# A nanobody against a VbhA antitoxin domain

The surface this nanobody covers is mostly helical, and it belongs to an antitoxin VbhA domain-containing protein from Hyphomicrobiales.

Target sequence: MDQDRPDRSPKAIAKRQKAADQARAANIRAGYTHDPFLEEVTARYVAGEISREEMQDLLIRKFSRT

Starting nanobody sequence: QVQLVESGGGLVQAGGSLRLSCAASGRTSNIYIMGWFRQAPGKEREIVGAIIWSNGKTYYADSVRGRVTISRDYAQNTVYLQMNSLKPEDTAVYYCAALVVYPSGDGALLGSKIYWGQGTQVTVSS

Computed backbone of the complex, before any changes:
């Protein structure tokens, strides 16, 4: 489960990138804060470089520094 | 919108125990992490610990490791902080916080917001 990384084909990556771009714009309009750490985590997930569990660990580290 | 309400703070003798509760209400479906922070007078706010909402995995700051336990009631959107062996140094305002995430359609975590409770005072007397 924690090793179920996203499909890394160019087509799958492009699809995730498009969805990420659209969601970012909507989140900003809704007043949600983006930050460079979440952008980096998102880029790695879009590329298929990290798993869901790896994202969770990164997010808990960020939360702890709030 | 998420609202957080802490309860359970108060005055306790050193060596004693105290249990804090934090109930989340409103649009709670995107809560990803809930946790506890504290701030003593003249000091920076620090994490106490956190819990991943979906699976219950917990994390604790070194300063409290072994003395606190975070647990959750998933159905009631409530997180608890059980504190044992309390010391005067634990005196602080304790804050509940919730990290809400807004994923893309493919599950990437793109947007976030942190909601805070108003805080509850814990005072540990010698």
């Amino acid at each position: 489960m924690d090793q179920d990384r996203p499909d890394r084909s160019p087509k799958a990556i492009a699809k995730r990138q498009k969805a990420a771009d659209q969601a970012r714009a909507a989140n900003i309009r809704a007043g949600y804060t983006h930050d460079p750490f979440l952008e980096e985590v998102t880029a790695r997930y879009v590329a298929g470089e990290i798993s869901r569990e790896e994202m969770q660990d990164l997010l808990i580290r960020k939360f702890s520094r709030t | 919108q998420v609202q957080l309400v802490e309860s359970g703070g108060g005055l306790v003798q050193a060596g004693g125990s105290l249990r804090l509760s934090c109930a989340a209400s409103g649009r709670t479906s995107n809560i990803y992490i809930m946790g506890w922070f504290r701030q003593a007078p003249g000091k920076e706010r620090e994490i106490v610990g956190a819990i991943i909402w979906s699976n219950g995995k917990t994390y604790y700051a070194d300063s409290v490791r072994g003395r606190v336990t975070i647990s959750r009631d998933y159905a009631q959107n409530t997180v608890y902080l059980q504190m044992n062996s309390l010391k005067p140094e634990d005196t602080a305002v304790y804050y509940c916080a919730a990290l809400v995430v807004y994923p893309s359609g493919d599950g990437a975590l793109l947007g976030s917001k942190i909601y805070w409770g108003q805080g509850t005072q814990v005072t540990v007397s010698s």

Residues are numbered sequentially along each chain, without antibody numbering. All structures here are computed, and the effect of each replacement is a prediction, not a measurement.

At the start, the binder's CDR1, CDR2 and framework gather around the target's C-terminal helix, which presents L59, I60 and F63. Binder I33, F37, I47, A50, A97 and L99 all meet that phenylalanine. The long CDR3 reaches across to the target's A19, A20, A23, T42 and Y45. Each mutant is compared with the working design, the best one up to that point.

## CDR3 and the sheet beside the C-terminal helix

Y102E with S112D is predicted to weaken binding. Binder Y102 originally lies against the target's Y32 and hydrogen-bonds to it, while binder S112 only grazes the target's Y32, T33 and L38. The mutant cannot be placed reliably, so its contacts are unknown. Adding two carboxylates near the target's D35 may be unfavorable, but neither replacement is tested alone.

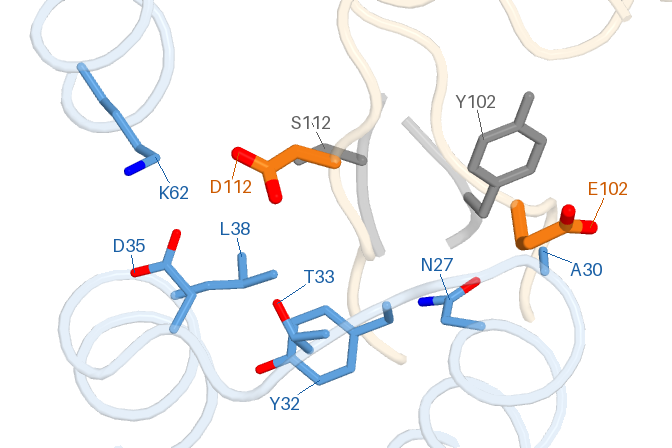
Y102E and S112D near target Y32, T33 and D35, with old side chains gray, new ones orange and target residues blue. The close-ups each come from a single predicted structure, whose polar contacts are dashed; the description keeps to bonds found in a majority of the models.

L99E with Y102L leaves predicted binding about the same. Binder E99 still touches the target's F63, while L102 trades the target's Y32 for A26 and N27, with a backbone hydrogen bond to the latter. The original tyrosine pairing therefore looks dispensable.

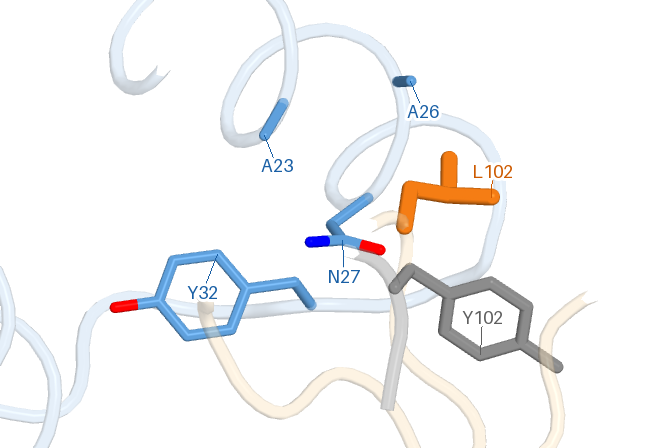
Y102L with target A23, A26, N27 and Y32.

G35Q with K57R is expected to weaken binding greatly. Binder G35 just brushes the target's F63, and binder K57 forms a salt bridge with the target's D57. No dependable complex emerges for the mutant. Arginine keeps the positive charge, so suspicion falls on the glutamine, which may crowd a space that glycine leaves open.

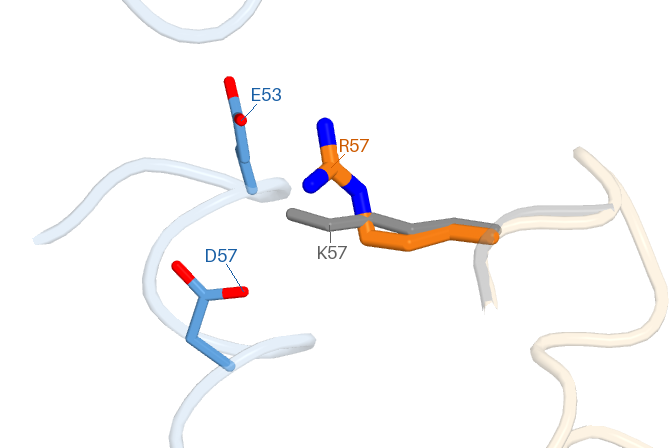
K57R laid onto the earlier design's pose, near target E53 and D57.

For K57A with L110T, predicted binding hardly changes. The alanine gives up the salt bridge to the target's D57. Binder L110 rests on the target's A20, A23 and T42; threonine keeps T42 and hydrogen-bonds to N27 and the backbone of R24. Either the salt bridge matters little or the new polar contacts compensate for it.

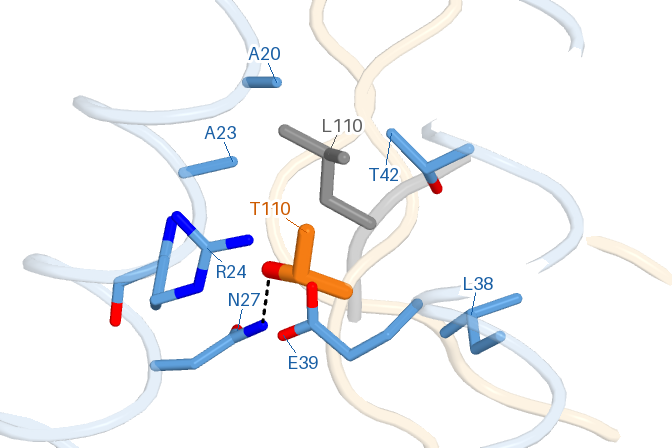
L110T among target A20, A23, R24, N27 and T42.

G35Q with D106R brings a large predicted weakening of binding. Binder D106 had touched the target's R16 and made a backbone hydrogen bond to Y45, but the mutant has no trustworthy placement. An arginine could be repelled by the target's K15 and R16, although G35Q is common to both large losses so far.

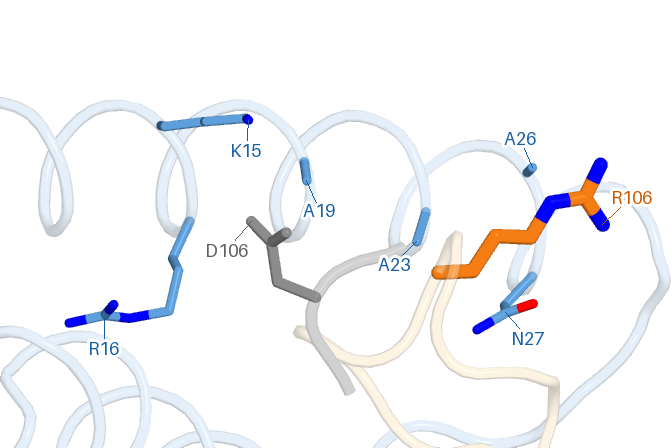
D106R laid onto the earlier design's pose, near target K15, R16 and A19.

M34Y with Y59M has little effect on predicted binding. Binder position 34 only skims the target's F63 with either side chain. M59 loses the tyrosine's hydrogen bond to the target's D57, keeps I60 and adds S64. Again, a polar link to D57 appears replaceable.

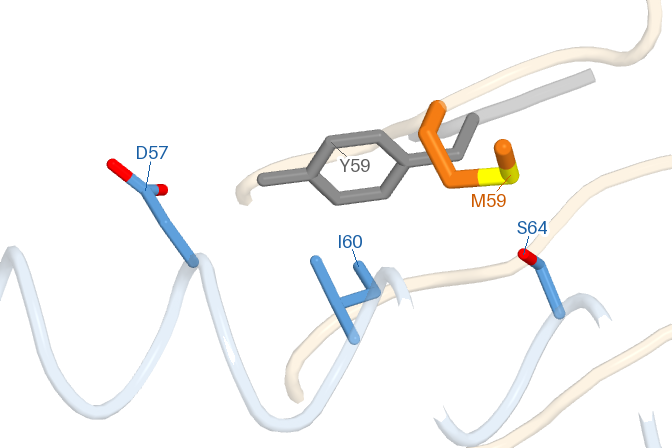
Y59M beside target D57, I60 and S64.

G35H with L110F is predicted to weaken binding sharply. One ring replaces the binder's glycine near target F63, and another replaces the leucine against target A20, A23 and T42. Either could be too bulky, and with no reliable pose their effects cannot be separated.

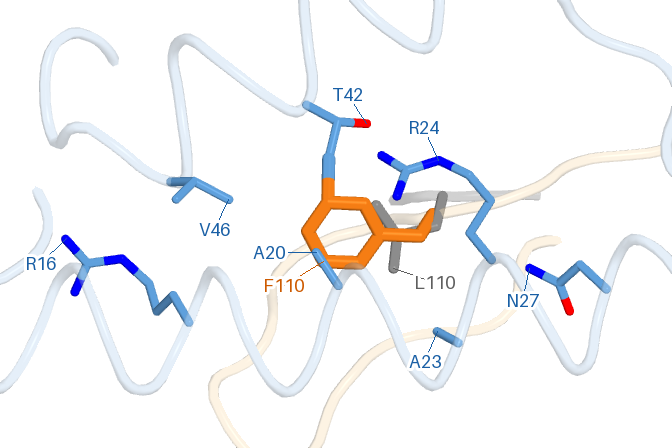
L110F near target A20, A23, N27 and T42.

## CDR3 along the target's first two helices

Together, I33V and G107K are predicted to weaken binding. The shorter V33 keeps the target's I60 and F63 but no longer reaches L59. Binder K107 retains the glycine's backbone hydrogen bond to the target's R52 and lays its side chain against that arginine. Bringing two positive charges together is a plausible cost, though the lost nonpolar contact could also contribute.

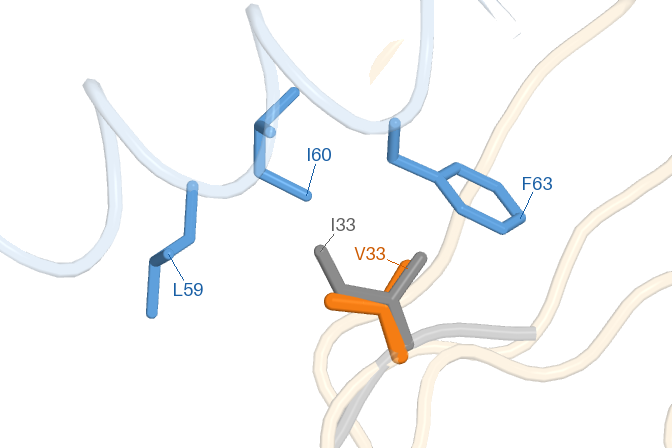
I33V beside target L59, I60 and F63.

Combining Y102F, P103S, L110T and I114Q makes no appreciable difference to predicted binding. Binder F102 moves from the target's Y32 to N27, and position 103 still makes no lasting contact. T110 stays on the target's A20 and A23 and again hydrogen-bonds to N27. Q114 turns a packing contact with the target's T66 into a hydrogen bond and also touches F63. These edges seem to accept polar side chains.

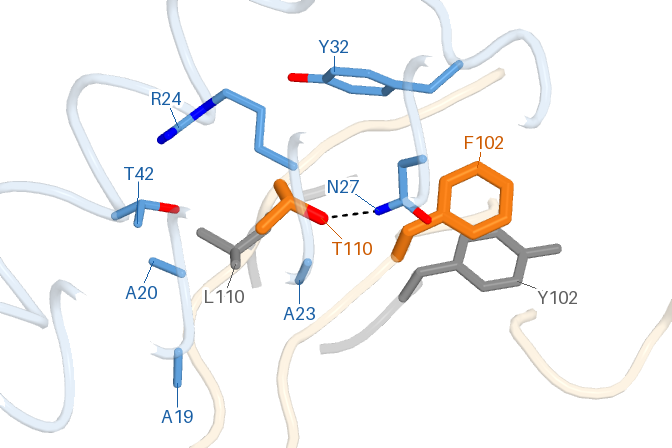
L110T and Y102F near target A20, A23, R24, N27 and Y32.

Predicted binding also holds level with M34L, A97S, D106Y and G107P. Binder L34 has no consistent target contact, and the small S97 preserves the contact with target F63. Y106 leaves the target's R16 and Y45 for A19, while P107 exchanges the backbone hydrogen bond to target R52 for packing against Y45 and M55. The loop apparently has more than one way to lie here.

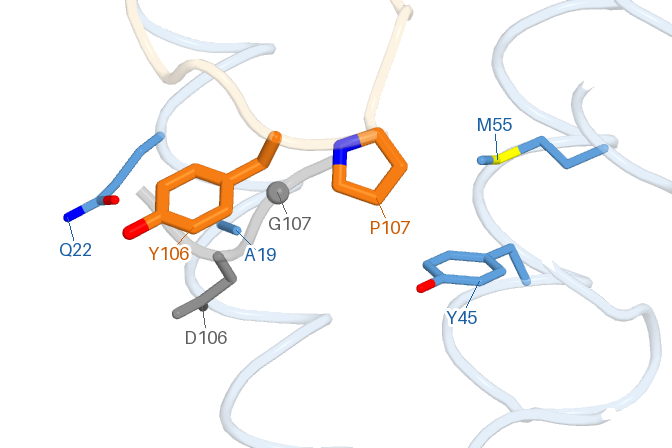
D106Y and G107P near target A19, Y45 and M55, with the old binder laid onto the new pose.

A97L with G107S is expected to weaken binding. The contacts of binder A97 with target F63 and of G107 with target R52 cannot be followed, because the mutant's placement is uncertain. Since serine is tolerated at 97, leucine may simply be too large there, but a change in the loop's shape at 107 is also possible.

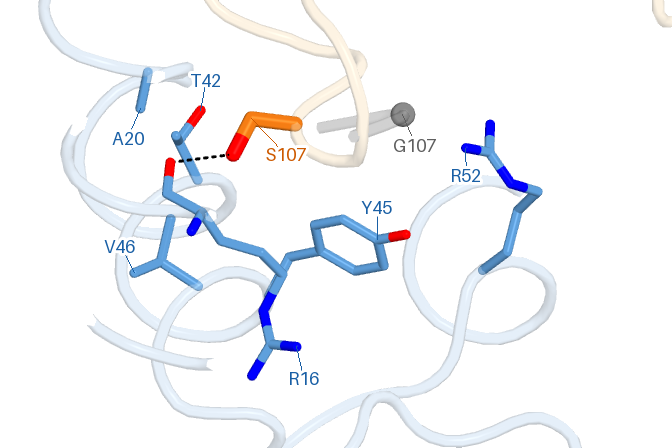
G107S near target T42, Y45, V46 and R52.

Y102F with A108V is predicted to strengthen binding, and this mutant becomes the working design. Binder F102 loses the hydroxyl's hydrogen bond but touches both N27 and Y32 of the target. V108 moves from the target's Y45 to E39, A43 and V46, while binder V101 and L109 gain contact with target L38. Broader nonpolar packing may explain the gain. Y102F appeared earlier in a neutral mutant, which points toward the valine without proving it.

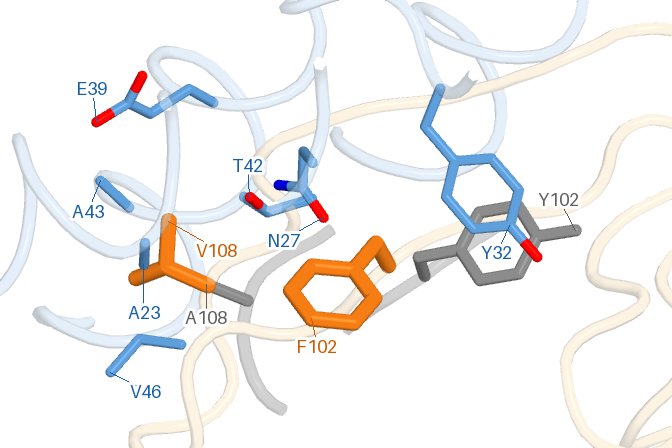
A108V and Y102F with target N27, Y32, E39, A43 and V46.

## CDR1 and CDR3 around the target's M55 and L59

Y32F with P103Y is predicted to weaken binding relative to this new working design. Binder F32 extends the tyrosine's contact with target L59 to Q56 and I60, and Y103 reaches the target's R52 and M55, where proline had no stable partner. However, the binder resettles, separating its I33 from target L59, I52 from target Q56 and V100 from target Y32. Those losses may outweigh the local gains.

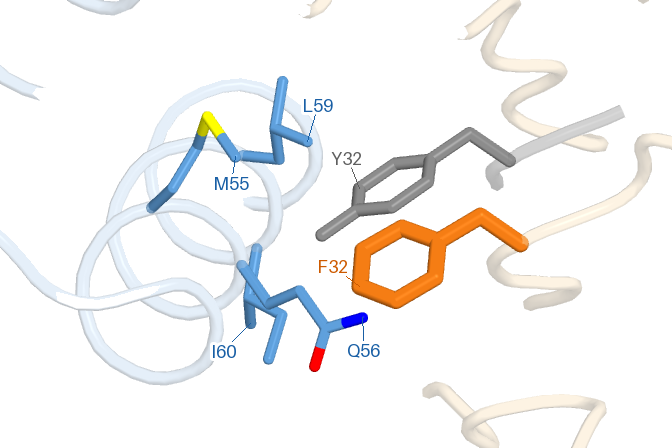
Y32F against target M55, Q56, L59 and I60.

The combination of I33V, P103Y, L110T and S112H is predicted to strengthen binding and is carried forward. The binder again changes position. Its V33 keeps only the target's F63, and Y103 meets R52 and M55. T110 stays on the target's A23 but trades E39 and a backbone bond with D35 for a backbone hydrogen bond to N27. H112 keeps serine's hydrogen bond to target D35, drops the one to T33, and adds packing against the target's F37, L59 and K62.

A ring that both packs and hydrogen-bonds suits this mixed patch. S112H is also the only replacement not already seen in a neutral or weaker mutant, but the gain belongs to all four together.

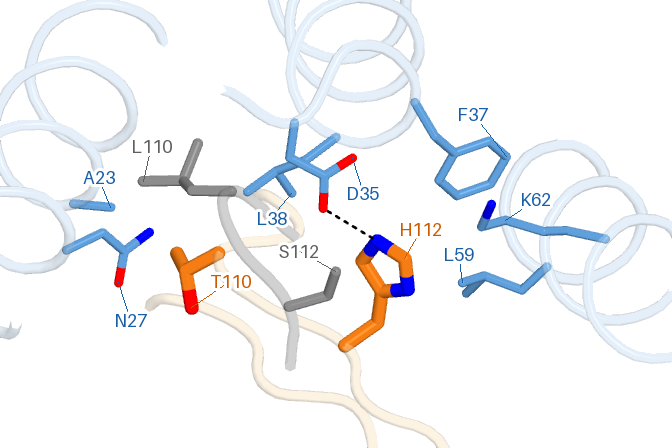
L110T and S112H with target A23, N27, D35, F37, L59 and K62.

With Y32N and G107M, binding is predicted to weaken markedly. The binder's Y32 now lies against target Q56 and I60, whereas asparagine offers only a hydrogen bond to Q56. Methionine at 107, like glycine, scarcely meets the target's Y45 and R52. Nearby, binder Y103 loses target R52, and D106 loses the salt bridge to target K15 that it has in the working design. Both the missing ring and a disturbed loop could be responsible.

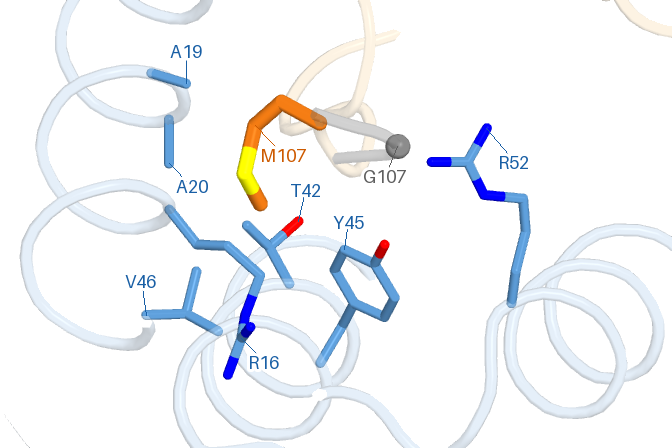
G107M near target R16, Y45, V46 and R52.

Y32F with G105D is predicted to strengthen binding, and both replacements are kept. Binder F32 retains the target's Q56 and I60 and adds L59, a sensible match between a nonpolar ring and aliphatic side chains. Neither glycine nor aspartate at 105 makes a persistent target contact, so the contacts do not reveal its role. Y32F was earlier part of a weaker mutant, so its value may depend on the surrounding residues and pose.

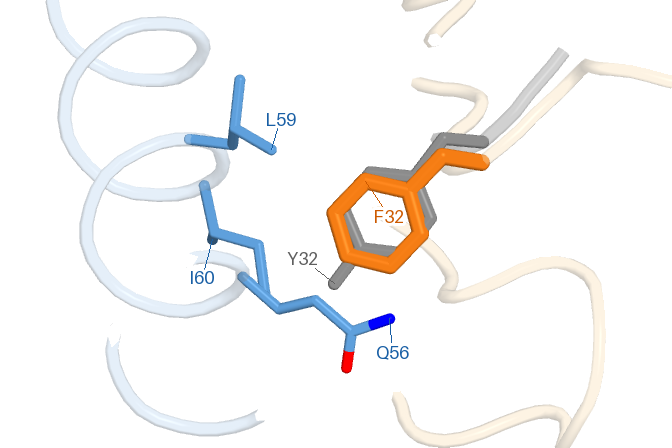
Y32F against target Q56, L59 and I60.

## The K15 edge and the I60 and F63 patch

S29G with D106L leaves predicted binding essentially unchanged. Binder position 29 has no regular target partner before or after. L106 gives up the salt bridge to the target's K15 but lies along K15 and R16, whose long side chains offer some nonpolar surface. That packing may substitute for the charge pair.

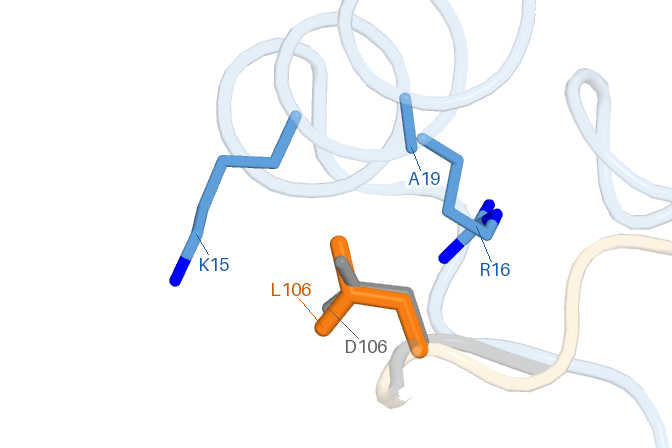
D106L beside target K15, R16 and A19.

For G35N with I52N, the prediction is much weaker binding, with no credible pose. Binder I52 had covered the target's I60, a poor partner for a polar amide. The other asparagine again adds a side chain at binder position 35, close to target F63. Either could cause the loss.

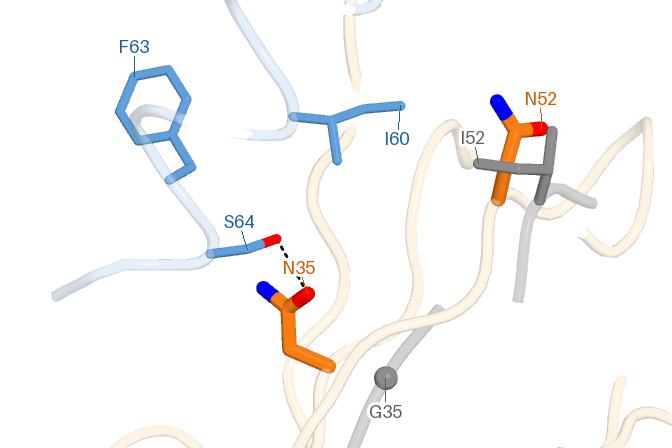
I52N and G35N near target I60, F63 and S64.

## The whole interface

The best design overall carries Y32F, I33V, Y102F, P103Y, G105D, A108V, L110T and S112H. It is predicted to bind much more strongly than the starting nanobody, and its interface is modelled with confidence.

Final nanobody sequence: QVQLVESGGGLVQAGGSLRLSCAASGRTSNIFVMGWFRQAPGKEREIVGAIIWSNGKTYYADSVRGRVTISRDYAQNTVYLQMNSLKPEDTAVYYCAALVVFYSDDGVLTGHKIYWGQGTQVTVSS

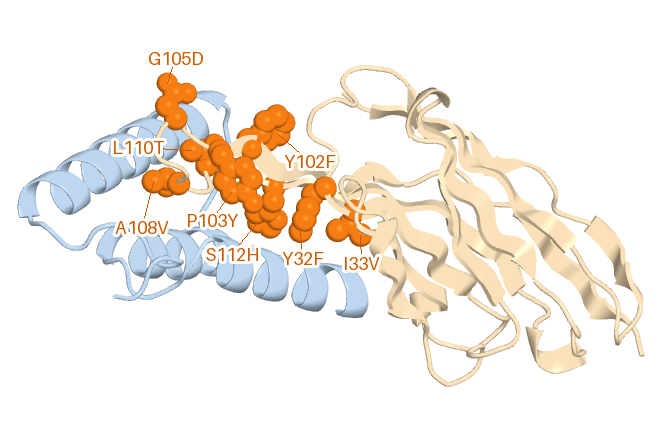
The whole final complex, with the target pale blue, the binder pale orange and side chains that differ from the start as orange spheres.

The predictions favor a largely nonpolar cover over the target's L59, I60 and F63. Binder F32 supplies a ring against L59 and I60, I52 also covers I60, and V33, F37, A97, L99 and I114 surround F63. Binder R45 and W116 meet the target's terminal T66.

In CDR3, they favor a valine at 108, which ends up against target R16, A20 and Y45, and a leucine at 109 against target L38, V41, M55 and L59. Side chains with both polar and nonpolar character suit the margins: Y103 at target R52 and M55, T110 at A23 and N27, and H112 between D35 and the neighboring nonpolar residues. Salt bridges to target D57 and K15 appear optional.

Above all, the predictions favor keeping glycine at binder position 35: every mutant that replaces it is expected to bind far more weakly, though each carries a second replacement. More tentatively, they argue against bulk at 97, long side chains at 107, small polar residues at 32 and 52, and acidic residues at both 102 and 112.